# Nanobody designs against nucleoid-associated protein ENW23_12820

The target is nucleoid-associated protein ENW23_12820 from Verrucomicrobiota.

Target sequence: MSSLGKLVKQATRIQRQMEAVQEQLANLTVEASSGGGVVKAVAKCNGTLLSIKIDPQVINPSEPQLLEDLVLAAVNAVLEKASEVSKAEMAKVTGGLPFPGLM

Starting nanobody, numbered sequentially: ELQLVESGGGLVQAGGSLTVSCAASGFPFSALVLGWSRQAPGKERELVAYITYDGRTNYEDTVKGRFTISRDNAKNTLYLQMNSLKPEDTAMYYCARVSPVTYRPTYWGQGTQVTVSG

Folding the sequences together gives this model.
Amino acid sequence: MSSLGKLVKQATRIQRQMEAVQEQLANLTVEASSGGGVVKAVAKCNGTLLSIKIDPQVINPSEPQLLEDLVLAAVNAVLEKASEVSKAEMAKVTGGLPFPGLM
Amino acid sequence: ELQLVESGGGLVQAGGSLTVSCAASGFPFSALVLGWSRQAPGKERELVAYITYDGRTNYEDTVKGRFTISRDNAKNTLYLQMNSLKPEDTAMYYCARVSPVTYRPTYWGQGTQVTVSG
């Protein structure tokens, strides 16, 4: 009872700490850009995109592939930053051990 | 519509240096990832260098240390400084637009011929 009970209590405490970190991550934002600033993306560190701003100079109906690539580049960059913050905050709770669903 | 116009090619002796230039128009220059591709006779076109809008560079191993890519956003001009040239560097050199996602060329200019003798 005592060894198994301690393990269950420890797992429950870690789960509550992970839930608190997930709530914290939803309140943290990161931003990134592409094209030297012509497309800017903002995301929550839980992975939700908040905004994309596009400089009208790069909106050209004759060249939609360029705009699409710039948007993709900005979105990929901001999601990578969000992932880096998420991993760093979760590592503080887990002592660096990966948990399923964290990744 | 994006236009890329190369210049500065020519004949140079082995061991020599040459700079080629690319004037870009029709799209905001500072937002582009740009590069240089080359095509030797009988060979496929290959990207030898690129530079991002924030100045990060990448080079093929065969030119690393000898070629320098740079950009001047105020002049809308891309450069390739080629030093220690070898006969195998003989090729048509093309200014290229490079995808900021795949880092592969998506559009080329008409090219400028570089011929290395000796």
């Amino acid at each position: 009872m005592s060894s198994l009970g301690k393990l269950v209590k420890q797992a429950t405490r870690i789960q509550r700490q992970m839930e608190a970190v997930q709530e914290q991550l939803a309140n943290l934002t990161v931003e990134a850009s592409s094209g030297g600033g012509v497309v800017k993306a903002v995301a929550k560190c839980n992975g939700t995109l908040l905004s994309i701003k596009i400089d009208p100079q790069v909106i050209n109906p004759s060249e939609p592939q360029l705009l699409e690539d710039l948007v993709l580049a900005a979105v990929n960059a901001v999601l990578e930053k969000a992932s880096e913050v998420s991993k760093a905050e979760m590592a503080k709770v887990t002592g660096g051990l990966p948990f399923p669903g964290l990744m | 519509e994006l236009q890329l116009v190369e210049s500065g090619g020519g004949l140079v002796q082995a061991g020599g240096s040459l700079t080629v230039s690319c004037a870009a128009s029709g799209f905001p220059f500072s937002a582009l990832v740009l590069g240089w591709s080359r095509q030797a006779p009988g060979k496929e076109r290959e990207l030898v260098a690129y530079i991002t809008y924030d100045g990060r560079t990448n080079y093929e191993d065969t030119v690393k240390g000898r070629f320098t890519i740079s950009r001047d956003n105020a002049k809308n001009t891309l450069y390739l400084q080629m030093n220690s040239l070898k006969p195998e560097d003989t090729a048509m050199y093309y200014c290229a637009r490079v995808s900021p996602v795949t880092y592969r060329p998506t559009y080329w200019g008409q090219g400028t011929q570089v011929t290395v003798s000796g």

All structures and outcomes here are computed, and none rests on measurement.

## 1. T to S at position 106

Binder T106, in CDR3, has no stable contact with the target. Here the change to S is predicted to keep binding steady. Serine makes no lasting contact either, and the starting design remains the current lead.

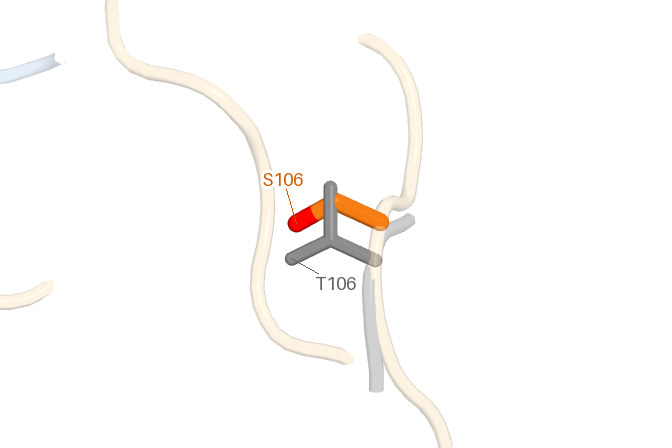
T to S at position 106, with the old side chain gray and the new orange; target residues, blue in close-ups, are too distant to appear. In every panel, a dashed line is a polar contact in that particular model; the discussion ignores those that don't recur across predictions.

## 2. Y to W at position 53, V to I at position 98

Binder Y53, in CDR2, rests on target S34 and G35, while V98, in CDR3, has no stable contact. Under these changes, predicted affinity moves upward, and both are carried forward. W53 additionally reaches target G36 and L70, whereas I98 gains no contact. The larger ring may cover the glycine loop better, although this design does not separate the two changes.

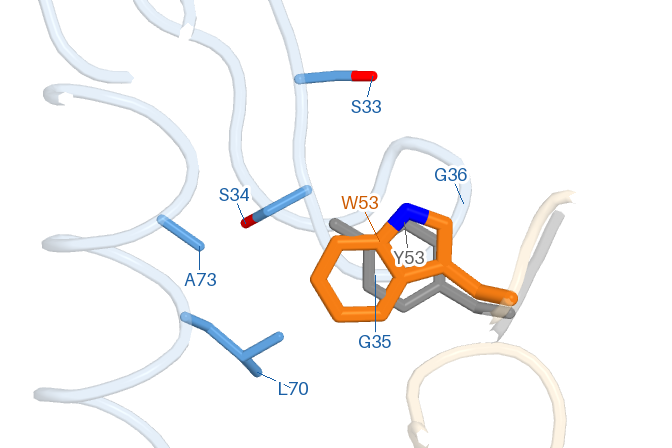
Y to W at position 53, with target S33, S34, G35, G36, L70 and A73.

## 3. T to S at position 106

Binder T106 still lacks a stable contact in the current lead. In this background, the change to S counts as a predicted gain and is kept. S106 stays off the target, but binder R97 gains a salt bridge to target D69. The effect may be indirect, through the conformation of CDR3, and design 1 suggests that it depends on the surrounding sequence.

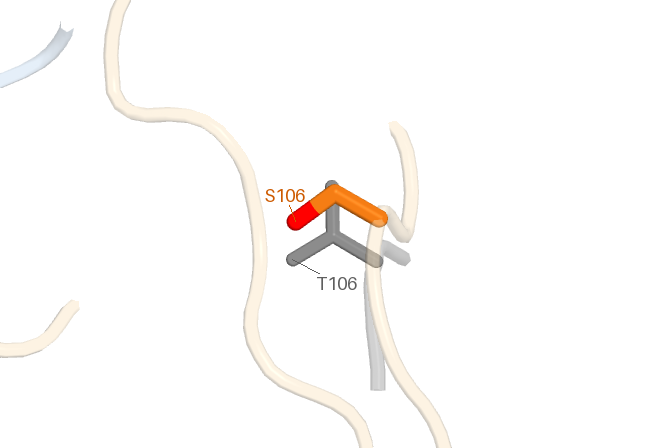
T to S at position 106, with no target residue near enough to draw.

## 4. V to H at position 101

Binder V101, in CDR3, lies against the target's helical D69 and L72. Bearing H here, the binder is predicted to bind about as strongly, so V101 stays. Histidine keeps both contacts, adds target A73 and hydrogen-bonds to the D69 backbone. Binder A31 gains target L70, binder W53 trades target G36 for A73, and binder P100 loses target A73. These gains and losses may cancel.

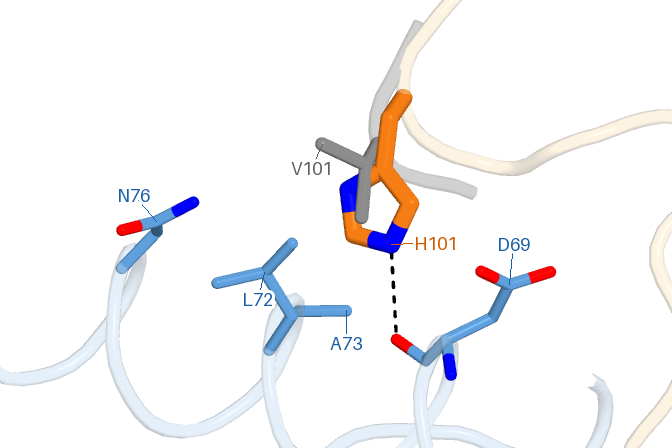
V to H at position 101, with target D69, L72, A73 and N76.

## 5. F to I at position 27

Binder F27, in CDR1, sits on the hydrophobic target residues V58, L66 and L70. The computed effect of I is a decrease in binding. Isoleucine touches only target E63 and L66. Binder E1 loses target E63, while binder R97 leaves target L66 and switches its salt bridge from D69 to E63. The smaller, branched side chain probably cannot span the patch.

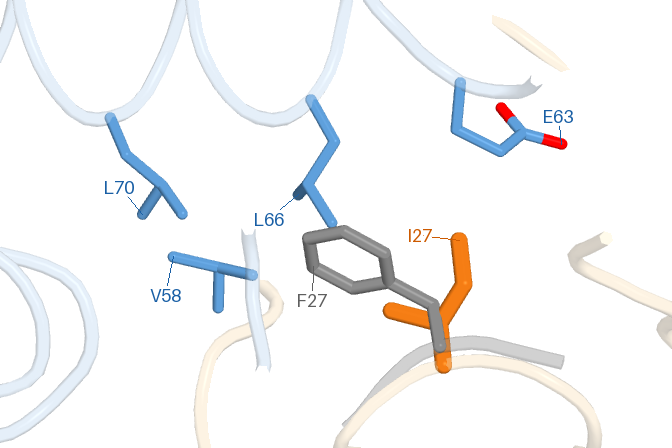
F to I at position 27, with target V58, E63, L66 and L70.

## 6. S to N at position 99

Binder S99, in CDR3, only grazes target D69. With N in place, the binder is expected to bind better, and this design becomes the current lead. N99 is just as peripheral, but binder V101 gains contact with target A73. Asparagine may help by adjusting how the loop meets the helix.

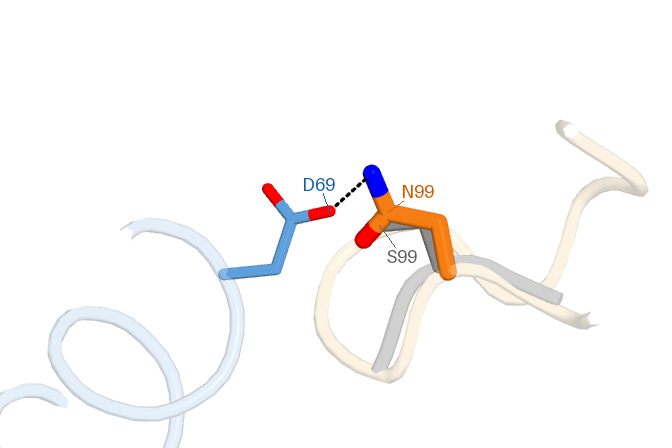
S to N at position 99, with target D69.

## 7. A to N at position 31

Binder A31, in CDR1, fits against target G35 and V38. Here the change to N sharply lowers predicted binding. The binder cannot be placed reliably, so its new contacts are unknown. A site that suits a methyl group probably has little room for a larger, polar amide.

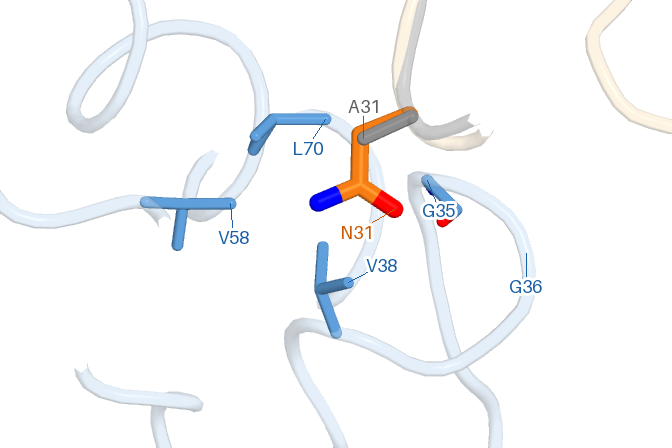
A to N at position 31, overlaid on the current lead's pose, with target G35, G36, V38, V58 and L70.

## 8. G to N at position 26, N to E at position 99

Binder G26, in CDR1, brushes target N60 and E63, and binder N99 brushes target D69. Under this pair of changes, modelled affinity falls steeply. No dependable binding arrangement emerges. Glutamate may be repelled by target D69, or CDR1 may need glycine's flexibility; the two effects cannot be separated.

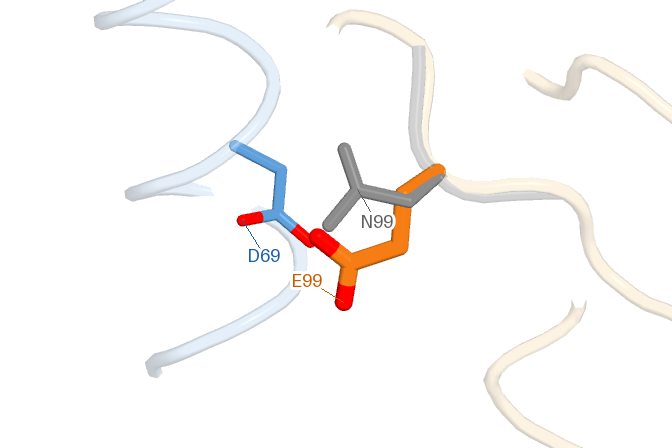
N to E at position 99, overlaid on the current lead's pose, with target D69.

## 9. A to V at position 31, W to S at position 53

Binder A31 contacts target G35 and V38, and binder W53 covers target S34, G35, G36 and L70. Together the changes amount to a large predicted loss. The structure of the complex is uncertain. Valine may crowd a tight site while serine removes a broad ring, and either could be responsible.

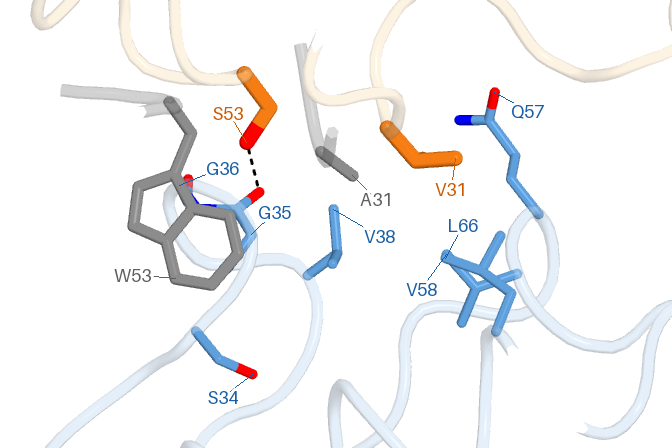
W to S at position 53 and A to V at position 31, with target S34, G35, G36, V38, Q57, V58 and L66.

## 10. R to Y at position 97, P to K at position 100

In CDR3, binder R97 lies along target L66 and forms a salt bridge with D69, while binder P100 meets target D69 and A73. Bearing both changes, the binder is predicted to bind far less strongly. Its position on the target is unresolved. Tyrosine cannot form the salt bridge and lysine lacks proline's rigidity, so both may contribute.

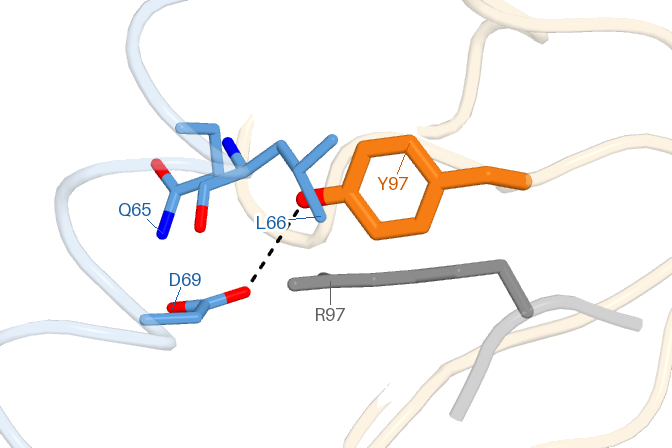
R to Y at position 97, with target Q65, L66 and D69.

## 11. P to G at position 100

Binder P100 presses against D69 and A73 on the target helix. The computed effect of G is a large decrease in binding. There is no trustworthy complex from which to read contacts. Glycine removes the ring and frees the backbone, probably costing both contact surface and loop shape.

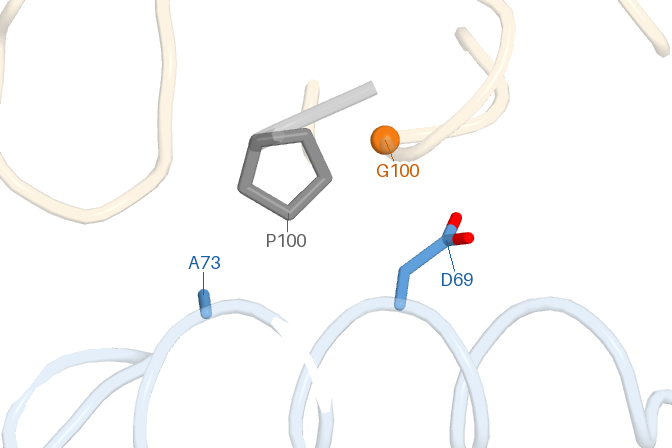
P to G at position 100, with target D69 and A73.

## 12. P to N at position 100

This design replaces the same binder proline, seated on target D69 and A73, with a polar residue. With N in place, the binder is expected to bind much worse. It again finds no well-defined placement. Since asparagine fails as glycine does, the site seems to need proline's constrained, nonpolar ring.

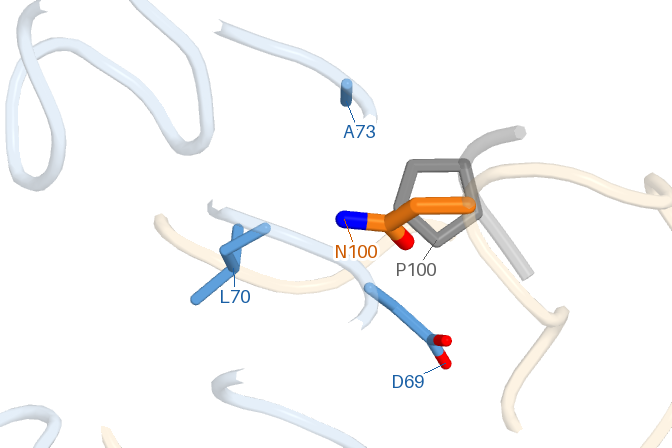
P to N at position 100, with target D69, L70 and A73.

## 13. S to T at position 30

Binder S30, in CDR1, skims target G35 and G36. Here the change to T leaves predicted binding about level, and S30 is retained. Threonine makes the same faint contacts, so its extra methyl group probably finds little to engage.

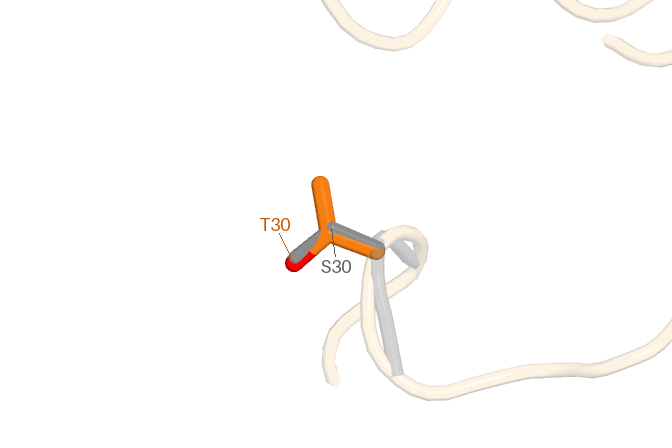
S to T at position 30, with no target residue near enough to draw.

## 14. S to L at position 30, R to K at position 97

Binder S30 lies at the edge of target G35 and G36, and binder R97 engages target L66 and D69. Under these changes, predicted affinity drops markedly. L30 remains marginal. K97 keeps target L66 and the salt bridge but no longer packs against D69. Arginine's flat guanidinium group may matter beyond its charge, though an exposed leucine could also be costly.

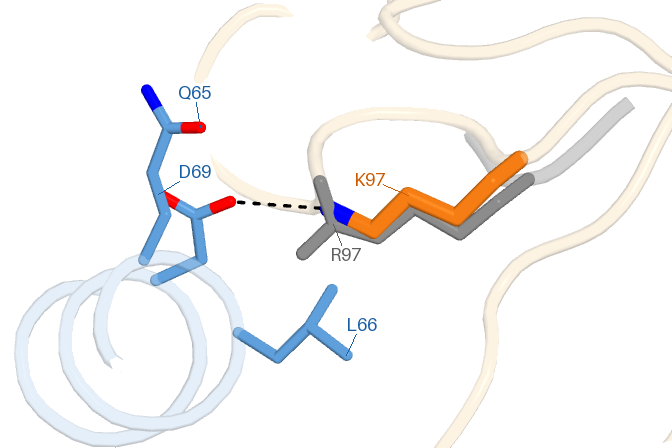
R to K at position 97, with target Q65, L66 and D69.

## 15. W to S at position 53

Binder W53 spans target S34, G35, G36 and L70. The change to S alone is a major setback for predicted binding. No reliable complex results, probably because serine is too small to link the loop and helix. Losing this ring could therefore suffice to explain design 9.

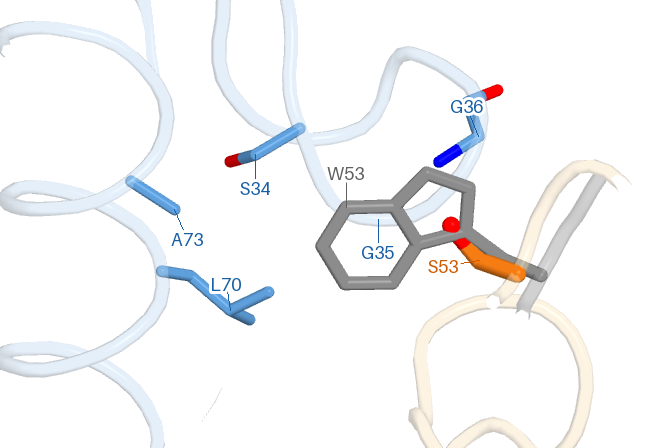
W to S at position 53, with target S34, G35, G36, L70 and A73.

## 16. W to Y at position 53

Binder W53, on target S34, G35, G36 and L70, reverts to the starting residue. Bearing Y, the binder is predicted to bind much less strongly. Tyrosine touches the same residues, so the contacts alone do not explain the loss. The broader indole ring may fit more closely, and the result supports a role for W53 in design 2.

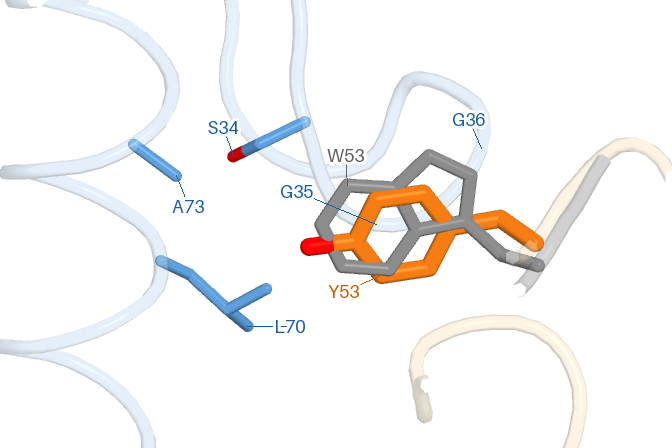
W to Y at position 53, with target S34, G35, G36, L70 and A73.

## 17. F to Y at position 27, N to D at position 99

Binder F27 covers target V58, L66 and L70, and binder N99 lightly touches target D69. The computed effect of the pair is a large decrease in binding. The bound arrangement is uncertain. A hydroxyl in the hydrophobic patch and an acid beside target D69 are both plausible causes.

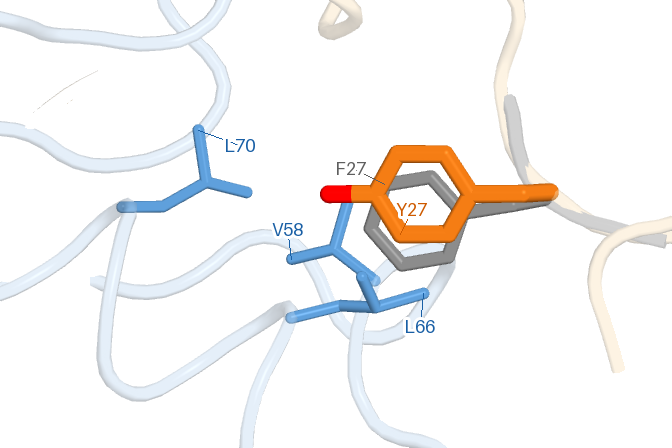
F to Y at position 27, overlaid on the current lead's pose, with target V58, L66 and L70.

## 18. F to L at position 27

Binder F27, against target V58, L66 and L70, becomes an aliphatic residue. With L in place, the binder is expected to bind far worse. Leucine touches only target E63. Binder E1 loses its contact with that residue, binder L2 loses its backbone hydrogen bond to it, and binder P28 leaves target V58. As with isoleucine, hydrophobicity without the ring appears insufficient.

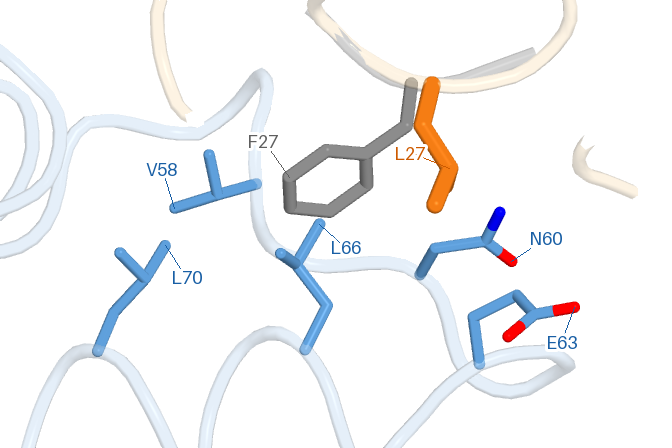
F to L at position 27, with target V58, N60, E63, L66 and L70.

## 19. N to E at position 99, V to K at position 101

Binder N99 borders target D69, and binder V101 rests on target L72 and A73. Here the two changes greatly lower predicted binding. No convincing placement is found. Glutamate may repel target D69, and lysine may suit the nonpolar helix surface poorly, but neither change is tested alone.

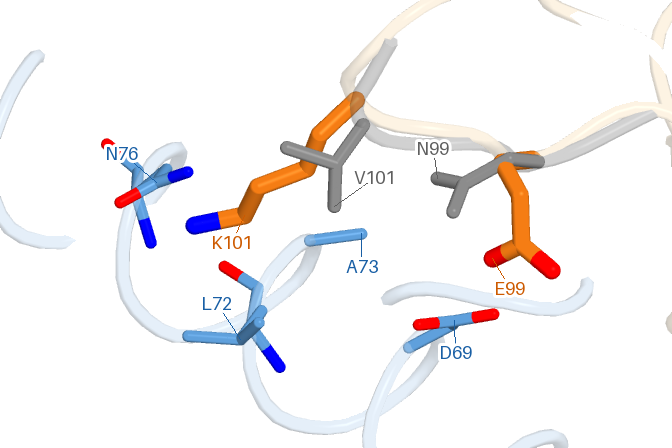
V to K at position 101 and N to E at position 99, overlaid on the current lead's pose, with target D69, L72, A73 and N76.

## What the predictions favor

The best overall is design 6: ELQLVESGGGLVQAGGSLTVSCAASGFPFSALVLGWSRQAPGKERELVAYITWDGRTNYEDTVKGRFTISRDNAKNTLYLQMNSLKPEDTAMYYCARINPVTYRPSYWGQGTQVTVSG

It carries Y to W at position 53, V to I at position 98, S to N at position 99 and T to S at position 106. Its predicted binding is far better than that of the starting design, with moderate confidence in the modelled interface.

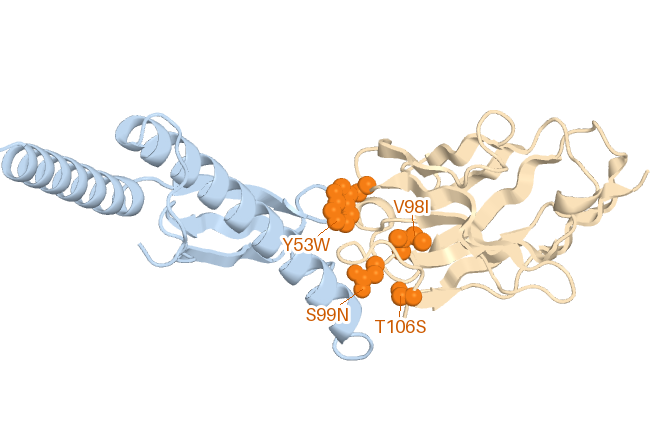
The final complex, with the target pale blue, the binder pale orange and the changed side chains as orange spheres.

The predictions favor two aromatic anchors on the binder: F27 on target V58, L66 and L70, and W53 between the target's glycine loop and L70. Nearby, a small residue, binder A31, suits target G35 and V38. Along the helix, they favor binder R97 paired with target D69, a rigid P100, and V101 on target L72 and A73, where histidine is also tolerated. Binder N99 and S106 appear to help indirectly.

They disfavor aliphatic replacements at binder position 27, smaller residues at 53, asparagine at 31 and loss of proline at 100. Acids at 99 and replacements for R97 also look unfavorable, although that evidence comes only from paired changes.